# Mutations in a minibinder against the Desulfitobacterium nitrate reductase delta chain

The starting design is a 69-residue helical minibinder that lays its first two helices against the nitrate reductase delta chain of Desulfitobacterium. All structures are computed, and each effect comes from comparing predicted interfaces rather than from measurement.

Target sequence: MNKKDVFCLLAYLLQYPQADWIDPEELRREAENWEEGDTRSRLNLFVDYLQSAPLNVLQENFVETFDFSKKTTLYLLYPQYGEEPKRVEVLQELIQEYQKAGLLIGQELPDYLPLVLEALSNVAIDRGRIILKPVYAGLQYLHDQLVKMNSPYALLLEVCLSSIHSLFGEIGGVTAT

Starting binder sequence: MIERRDPLSPENKTRIRVLERLIEEAKTDGNQEEVKDNVKFLIDQKPGHSGADKAFFAIMKELVKEELS

The binder's first helix runs along an acidic helix of the target. Binder Arg15, Arg17 and Arg21 form salt bridges with target Asp67, Glu60 and Glu64, respectively, and binder Thr14 hydrogen-bonds to target Tyr16. Target Phe68 is surrounded by binder Arg15, Val18, Leu19, Leu22, Asn38 and Leu42. Further along, binder Phe41, Gln45 and Lys46 meet a neighboring patch that includes target Thr73, Tyr75 and Tyr78.

Mutations always refer to the binder. Each candidate is made from, and compared with, the best design so far, called the parent.

## K46Y

The binder is altered by K46Y, and its predicted grip on the target is greatly loosened. In the parent, Lys46 reaches from a loop to hydrogen-bond with target Tyr75 and form a salt bridge with target Glu108. Tyrosine has no positive charge to offer the glutamate, which may explain the loss. The candidate cannot be placed reliably on the target, however, so its contacts are unknown.

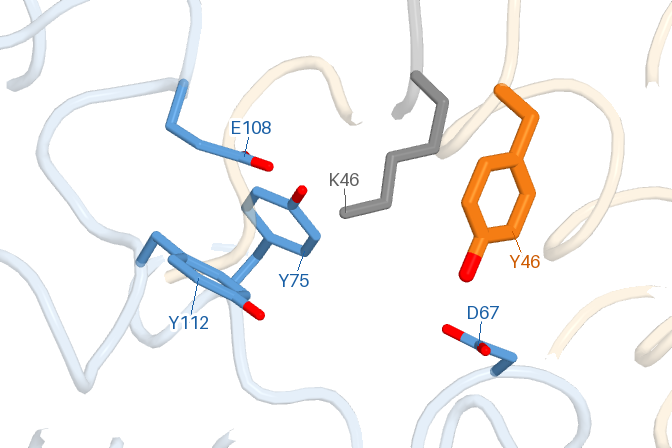
K46Y, laid onto the parent's pose near target Asp67, Tyr75, Glu108 and Tyr112, with the old side chain in gray, the new one in orange and target residues in blue. In every panel, a dashed line is a polar contact in that particular model; a bond that most other predictions lack is treated as absent in the text.

## L19Y+Q45K

Predicted binding after L19Y+Q45K deteriorates sharply. Tyr19 still rests on target Phe68, as the leucine does. On the second helix, Lys45 gains a salt bridge with target Glu83 and touches target Tyr78, but gives up the glutamine's packing on Tyr75 and its hydrogen bond to Arg87. Binder Lys46 also loses its bond to Tyr75. A neutral amide may fit better than a cation between an acid and a base, though either mutation could be responsible.

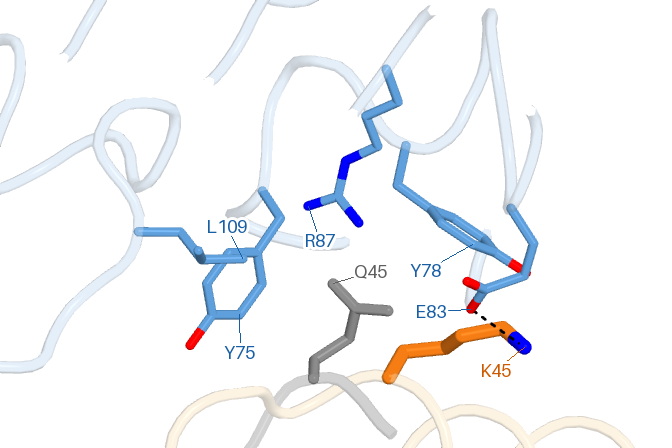
Q45K among target Tyr75, Tyr78, Glu83, Arg87 and Leu109.

## L19T+L42E

Applied to the parent, L19T+L42E strongly disfavors binding in the model. Both leucines pack against target Phe68. The shorter Thr19 scarcely reaches the ring, while Glu42 stays in contact but sets a negative charge beside target Asp67. Binder Gln45 and Lys46 lose their hydrogen bonds to the target as well. Poorer nonpolar cover and charge repulsion are both plausible causes.

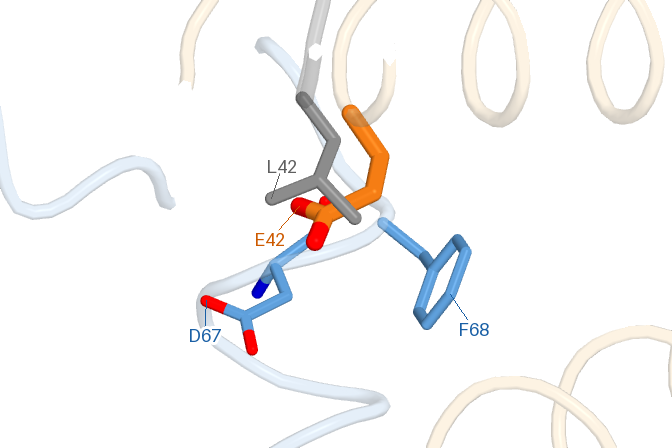
L42E beside target Asp67 and Phe68.

## L42A

L42A is a predicted setback. Leu42 spans target Asp67 and Phe68, whereas alanine reaches only Phe68. Binder Lys46 also lets go of both target Tyr75 and Glu108. Since this mutation stands alone, it suggests that bulk at position 42 fills useful space and may help seat the nearby loop.

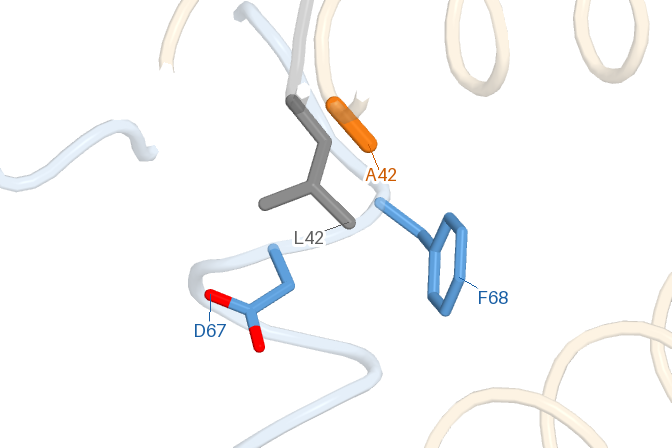
L42A with target Asp67 and Phe68.

## D37G+N38F

In this model, D37G+N38F appears to leave the binder worse at binding the target. Position 37 only grazes target Lys70 with either residue. Phe38 spreads across target Phe68, Ser69 and Lys70, but cannot reproduce the asparagine's hydrogen bond to the Phe68 backbone. The backbone of binder Pro10 gains a bond to target Tyr16, while binder Lys46 loses its bond to Tyr75. The missing asparagine bond may matter, as may glycine's tendency to destabilize a helix.

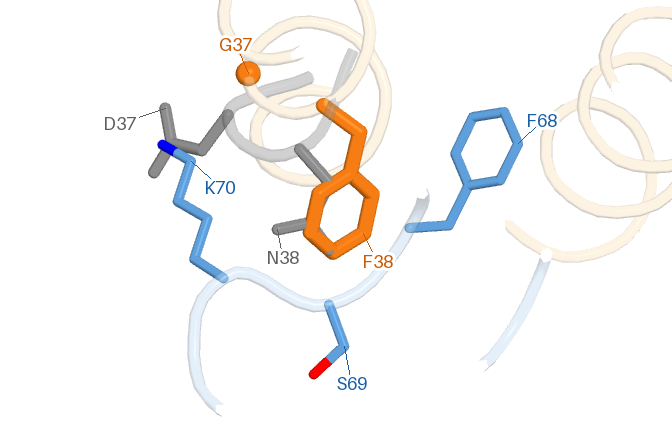
D37G+N38F near target Phe68, Ser69 and Lys70.

## E11K+E67K

With E11K+E67K, the binder's modelled grip is loosened. Lys11 keeps the packing on target Tyr16 and removes the like-charge pairing of Glu11 with target Asp67. The binder's own position 67, on the third helix, has no lasting contact with the target before or after. These local changes do not explain the decline, although hydrogen bonds disappear farther away, from binder Gln45 to target Glu83 and from binder Lys46 to target Tyr75.

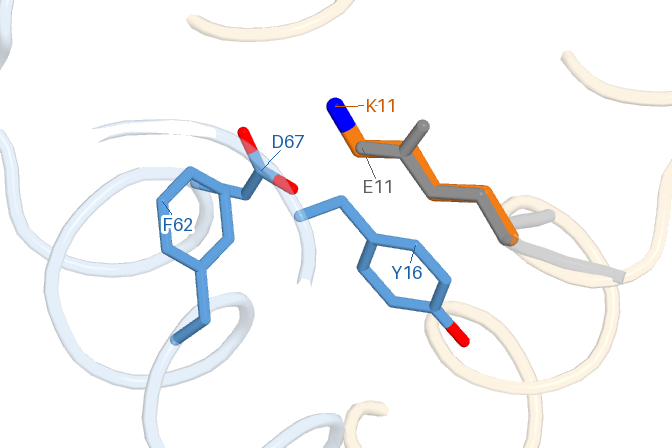
E11K with target Tyr16, Phe62 and Asp67.

## R21Q+L42V

Computed binding deteriorates after R21Q+L42V. Arg21 forms a salt bridge with target Glu64, while the neutral Gln21 merely brushes target Glu60. Val42 still touches target Asp67 and Phe68 with a smaller, branched side chain, and binder Lys46 again loses its bond to Tyr75. The lost charge pair and the reduced bulk could each contribute.

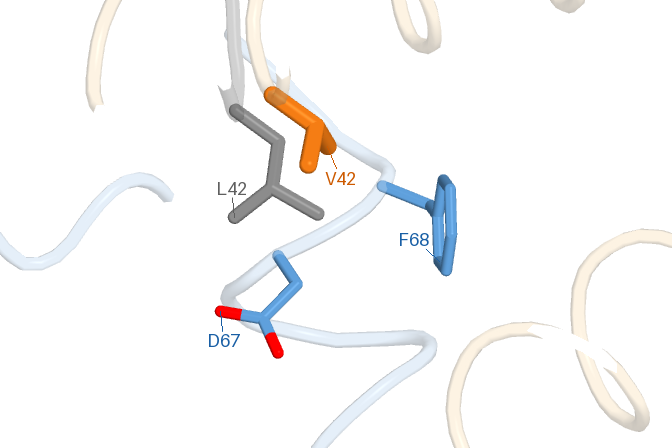
L42V against target Asp67 and Phe68.

## F41Y+H49D

Applied to the parent, F41Y+H49D is predicted to favor binding. Tyr41 preserves the phenylalanine's packing on target Lys70, Thr73 and Tyr78 and adds a hydrogen bond to Thr73. Loop position 49 makes no persistent target contact as histidine or aspartate. Adding a hydroxyl while keeping the ring is the more evident explanation, but neither mutation is tested alone. This candidate becomes the parent, and both mutations are carried forward.

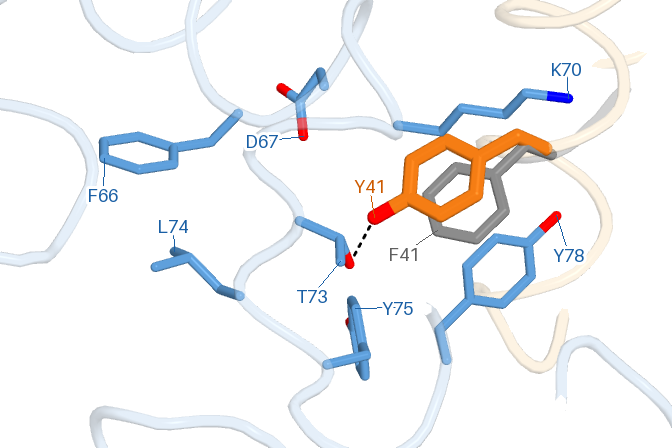
F41Y among target Phe66, Asp67, Lys70, Thr73, Leu74, Tyr75 and Tyr78.

## L19H

L19H amounts to a large predicted setback. His19 still packs on target Phe68, but two other contacts of the new parent vanish: the packing of binder Val39 on that ring and the hydrogen bond from binder Asn38 to the target Lys70 backbone. A polar ring probably fits this nonpolar cluster less well than leucine and may disturb how the two helices sit together.

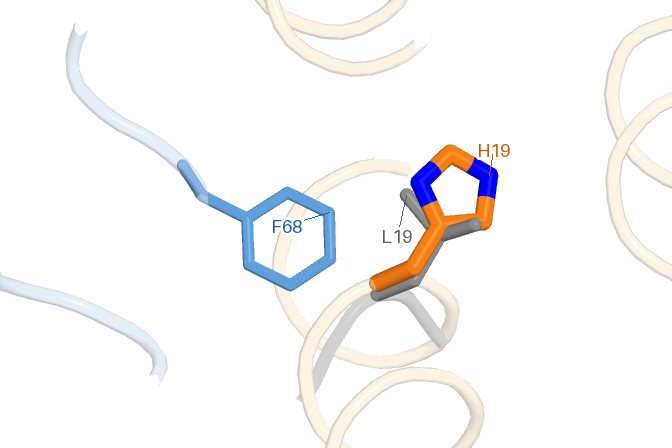
L19H next to target Phe68.

## V39L

In this model, V39L appears to leave the binder much worse at binding the target. Val39, on the second helix, lies against target Phe68, yet the larger leucine hardly touches it. A new salt bridge between binder Asp37 and target Lys70 does not compensate. Both side chains are nonpolar, so shape is the likely issue, though the contacts alone do not account for so large a drop.

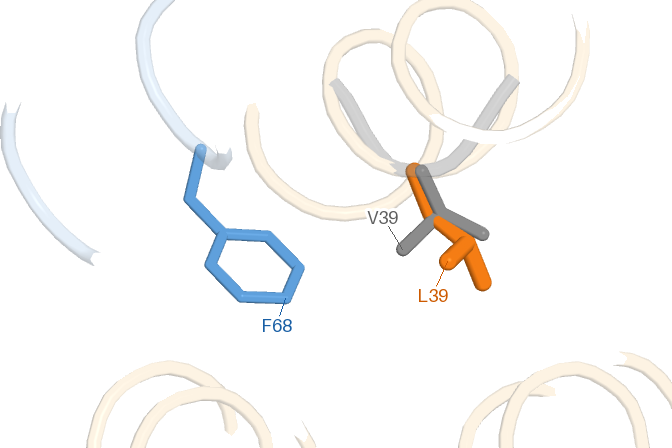
V39L near target Phe68.

## P10W+L42H

The binder is altered by P10W+L42H, which weakens its predicted hold. Despite its size, Trp10 only skims target Tyr16, just as the proline does. His42 keeps the packing on target Asp67 and Phe68 and adds a hydrogen bond to the Asp67 backbone. Binder Glu11 is no longer close to Asp67, and binder Thr14 loses contact with target Val63. The new bond may not repay the cost of placing a polar group beside Phe68, but the tryptophan's share is unresolved.

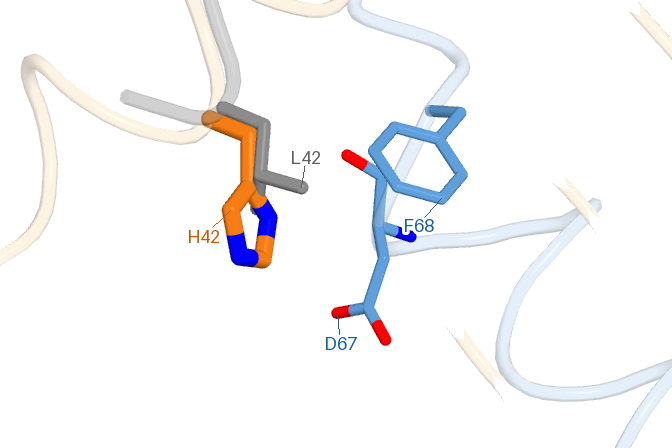
L42H beside target Asp67 and Phe68.

## L22F+D49Y

Modelled binding after L22F+D49Y declines. Phe22 retains the leucine's contact with target Phe68 and extends to target Glu64, while position 49 still has no stable target contact. Binder Arg21 gains a salt bridge with target Glu60, but binder Val39 comes off Phe68. The larger ring may crowd the cluster, or Asp49 may have an indirect benefit that tyrosine lacks.

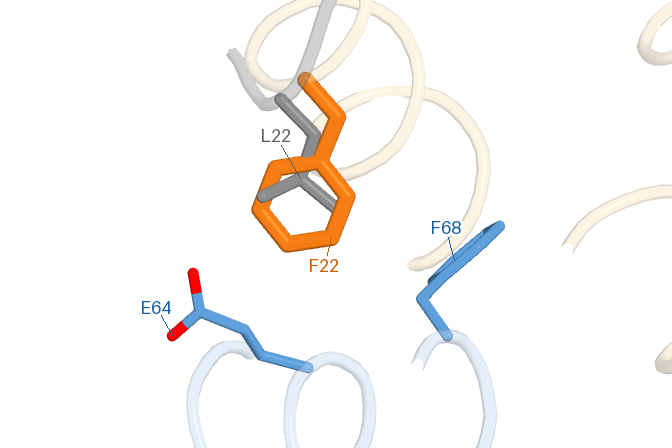
L22F with target Glu64 and Phe68.

## E11R+Y41H

Applied to the parent, E11R+Y41H is computed to disfavor binding. Arg11 stays on target Tyr16 and replaces the repulsion from target Asp67 with a salt bridge. His41 keeps the tyrosine's packing partners and its hydrogen bond to target Thr73. Binder Asn38 and Pro47 even gain contacts, with target Ser69 and Leu109 respectively. The contacts therefore do not explain the result, though histidine's smaller, more polar ring may cover this patch less well.

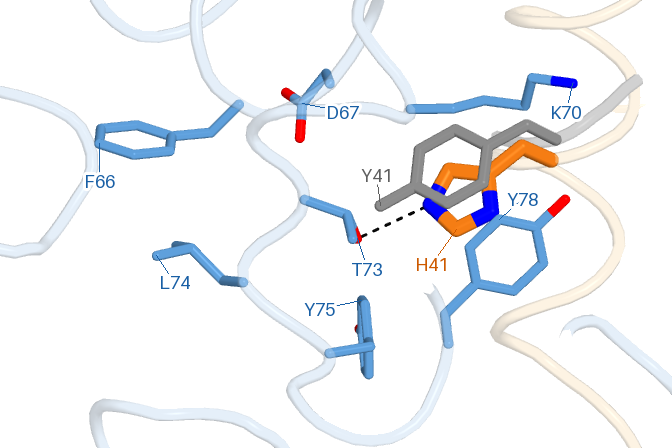
Y41H among target Phe66, Asp67, Lys70, Thr73, Leu74, Tyr75 and Tyr78.

## L42F

L42F is a predicted improvement. Phe42 packs on the same target residues as the leucine, Asp67 and Phe68, with a broader nonpolar face. Around it, binder Leu22 now reaches target Glu64 and binder Asn38 reaches target Ser69, while binder Val39 leaves Phe68. A large, uncharged ring probably fills this space more completely, consistent with the decline on trimming it to alanine. This candidate becomes the parent, carrying L42F along with F41Y+H49D.

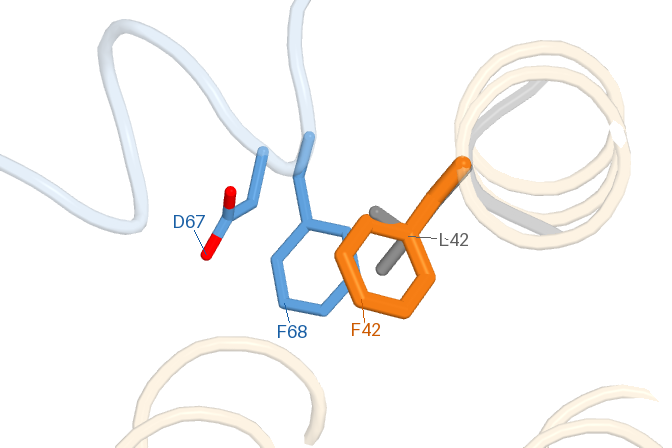
L42F against target Asp67 and Phe68.

## L19Y

In this model, L19Y alone appears to make the binder worse at binding the target. Leu19 packs on target Phe68, but here the tyrosine makes only glancing contact. Binder Val39 returns to the ring, while binder Met60, on the third helix, leaves it and binder Asn38 loses its bond to the Phe68 backbone. Binder Glu25 is no longer near the like charge of target Glu64. The bulky tyrosine seems to rearrange a cluster that leucine fits well.

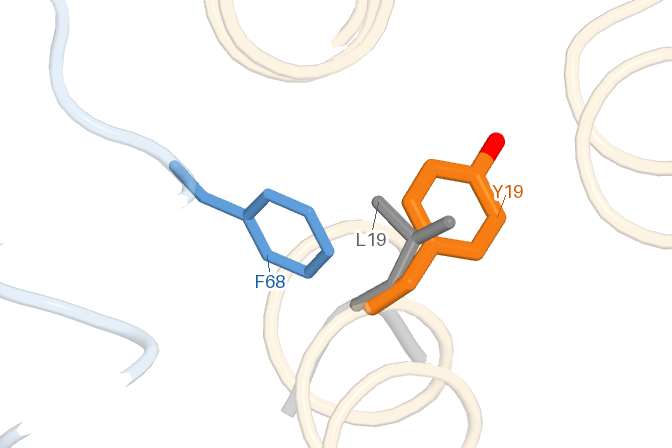
L19Y near target Phe68.

## T14M

With T14M, the binder's predicted grip stays about as it was. Met14 keeps the packing on target Tyr16, Gln59 and Glu60 and extends to target Asn56, but gives up the threonine's hydrogen bond to Tyr16. The salt bridge from binder Arg17 to target Glu60 also disappears. Wider packing may offset the lost polar contacts. The parent keeps Thr14.

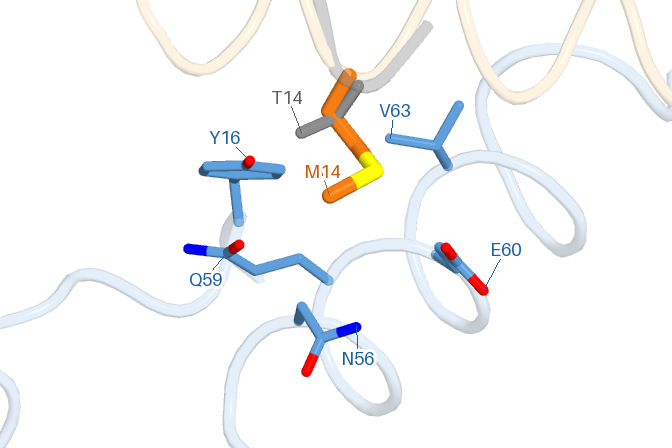
T14M with target Tyr16, Asn56, Gln59, Glu60 and Val63.

## L19A+D44F

Binding is predicted to deteriorate after L19A+D44F. Ala19 still touches target Phe68, with much less surface than leucine. Phe44 removes the like-charge pairing of Asp44 with target Glu83 but finds no steady partner. Binder Val39 regains Phe68 and binder Glu25 is no longer close to target Glu64, yet hydrogen bonds are lost from binder Asn38 to the Phe68 backbone and from binder Gln45 to Glu83. Underfilling position 19 is a plausible cause, though it is not isolated here.

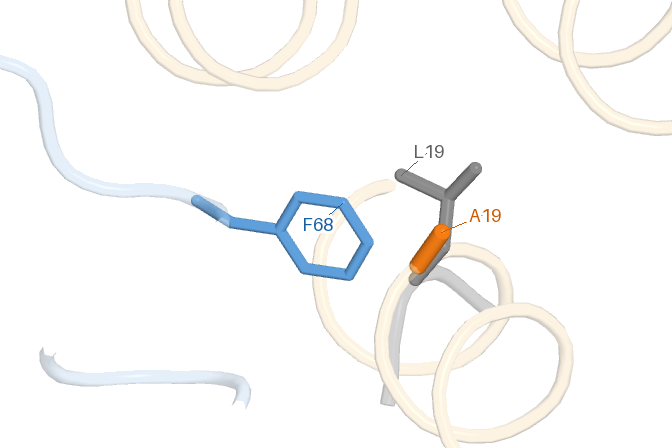
L19A next to target Phe68.

## R15E+F42I

Applied to the parent, R15E+F42I strongly disfavors predicted binding. Arg15 packs on target Val63 and Phe68 and forms a salt bridge with target Asp67. Glu15 keeps only the Val63 packing and faces Asp67 with a like charge. Ile42 still touches Asp67 and Phe68, but the contacts that arrived with Phe42, from binder Leu22 to Glu64 and binder Asn38 to Ser69, are gone, as is the close approach of binder Glu25 to Glu64. Charge reversal and the loss of the ring may both contribute.

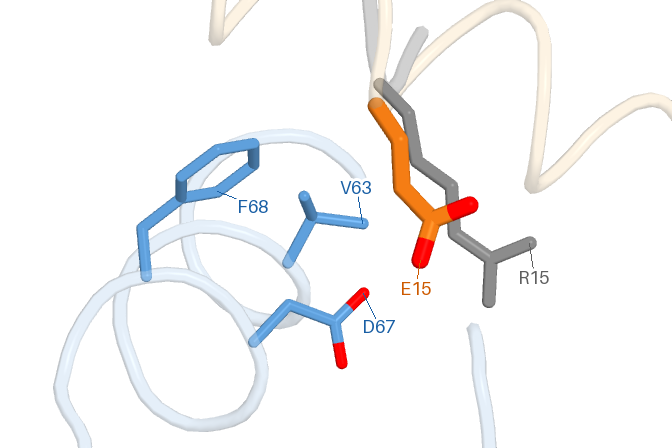
R15E with target Val63, Asp67 and Phe68.

## Final design

The best design carries F41Y+L42F+H49D. It is predicted to bind better than the starting design, and its interface is modelled with confidence.

Final binder sequence: MIERRDPLSPENKTRIRVLERLIEEAKTDGNQEEVKDNVKYFIDQKPGDSGADKAFFAIMKELVKEELS

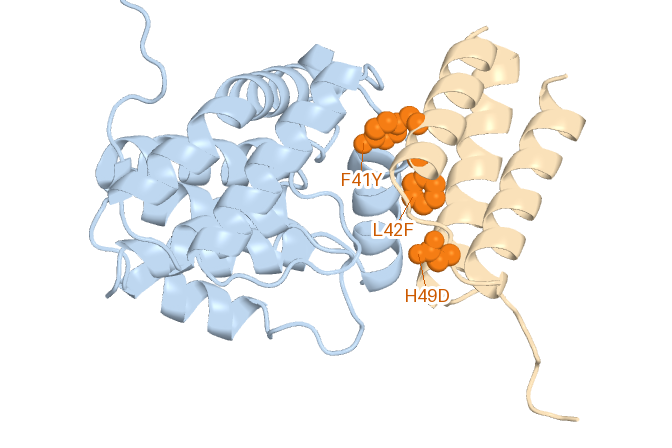
The whole final complex, with the target in pale blue, the binder in pale orange and the side chains that differ from the start as orange spheres.

## What the predictions favor against this target

The predictions favor a closely fitted nonpolar enclosure around target Phe68, built from binder Val18, Leu19, Leu22, Phe42 and Met60. Phenylalanine at 42 has the clearest support, since it improves predicted binding by itself. Extra size is not generally rewarded: every candidate that replaces Leu19 fares worse, as does V39L. Binder Asn38 edges this cluster with hydrogen bonds to the target backbone.

Along the acidic target helix, the favored design keeps Arg15, Arg17 and Arg21 opposite Asp67, Glu60 and Glu64. Position 14 accepts threonine or methionine. On the neighboring patch, the design uses Tyr41 to combine ring packing with a bond to target Thr73, a gain seen only together with H49D. Binder Gln45 links target Glu83 and Arg87, and binder Lys46 pairs with target Glu108.

The changes to avoid are removing the charge at 46, shrinking position 42, putting a polar ring at 19 and, on the evidence of paired mutations, placing acids at 15 or 42 beside target Asp67. An added salt bridge or a relieved repulsion is not enough by itself, as several candidates gain one and still lose predicted binding.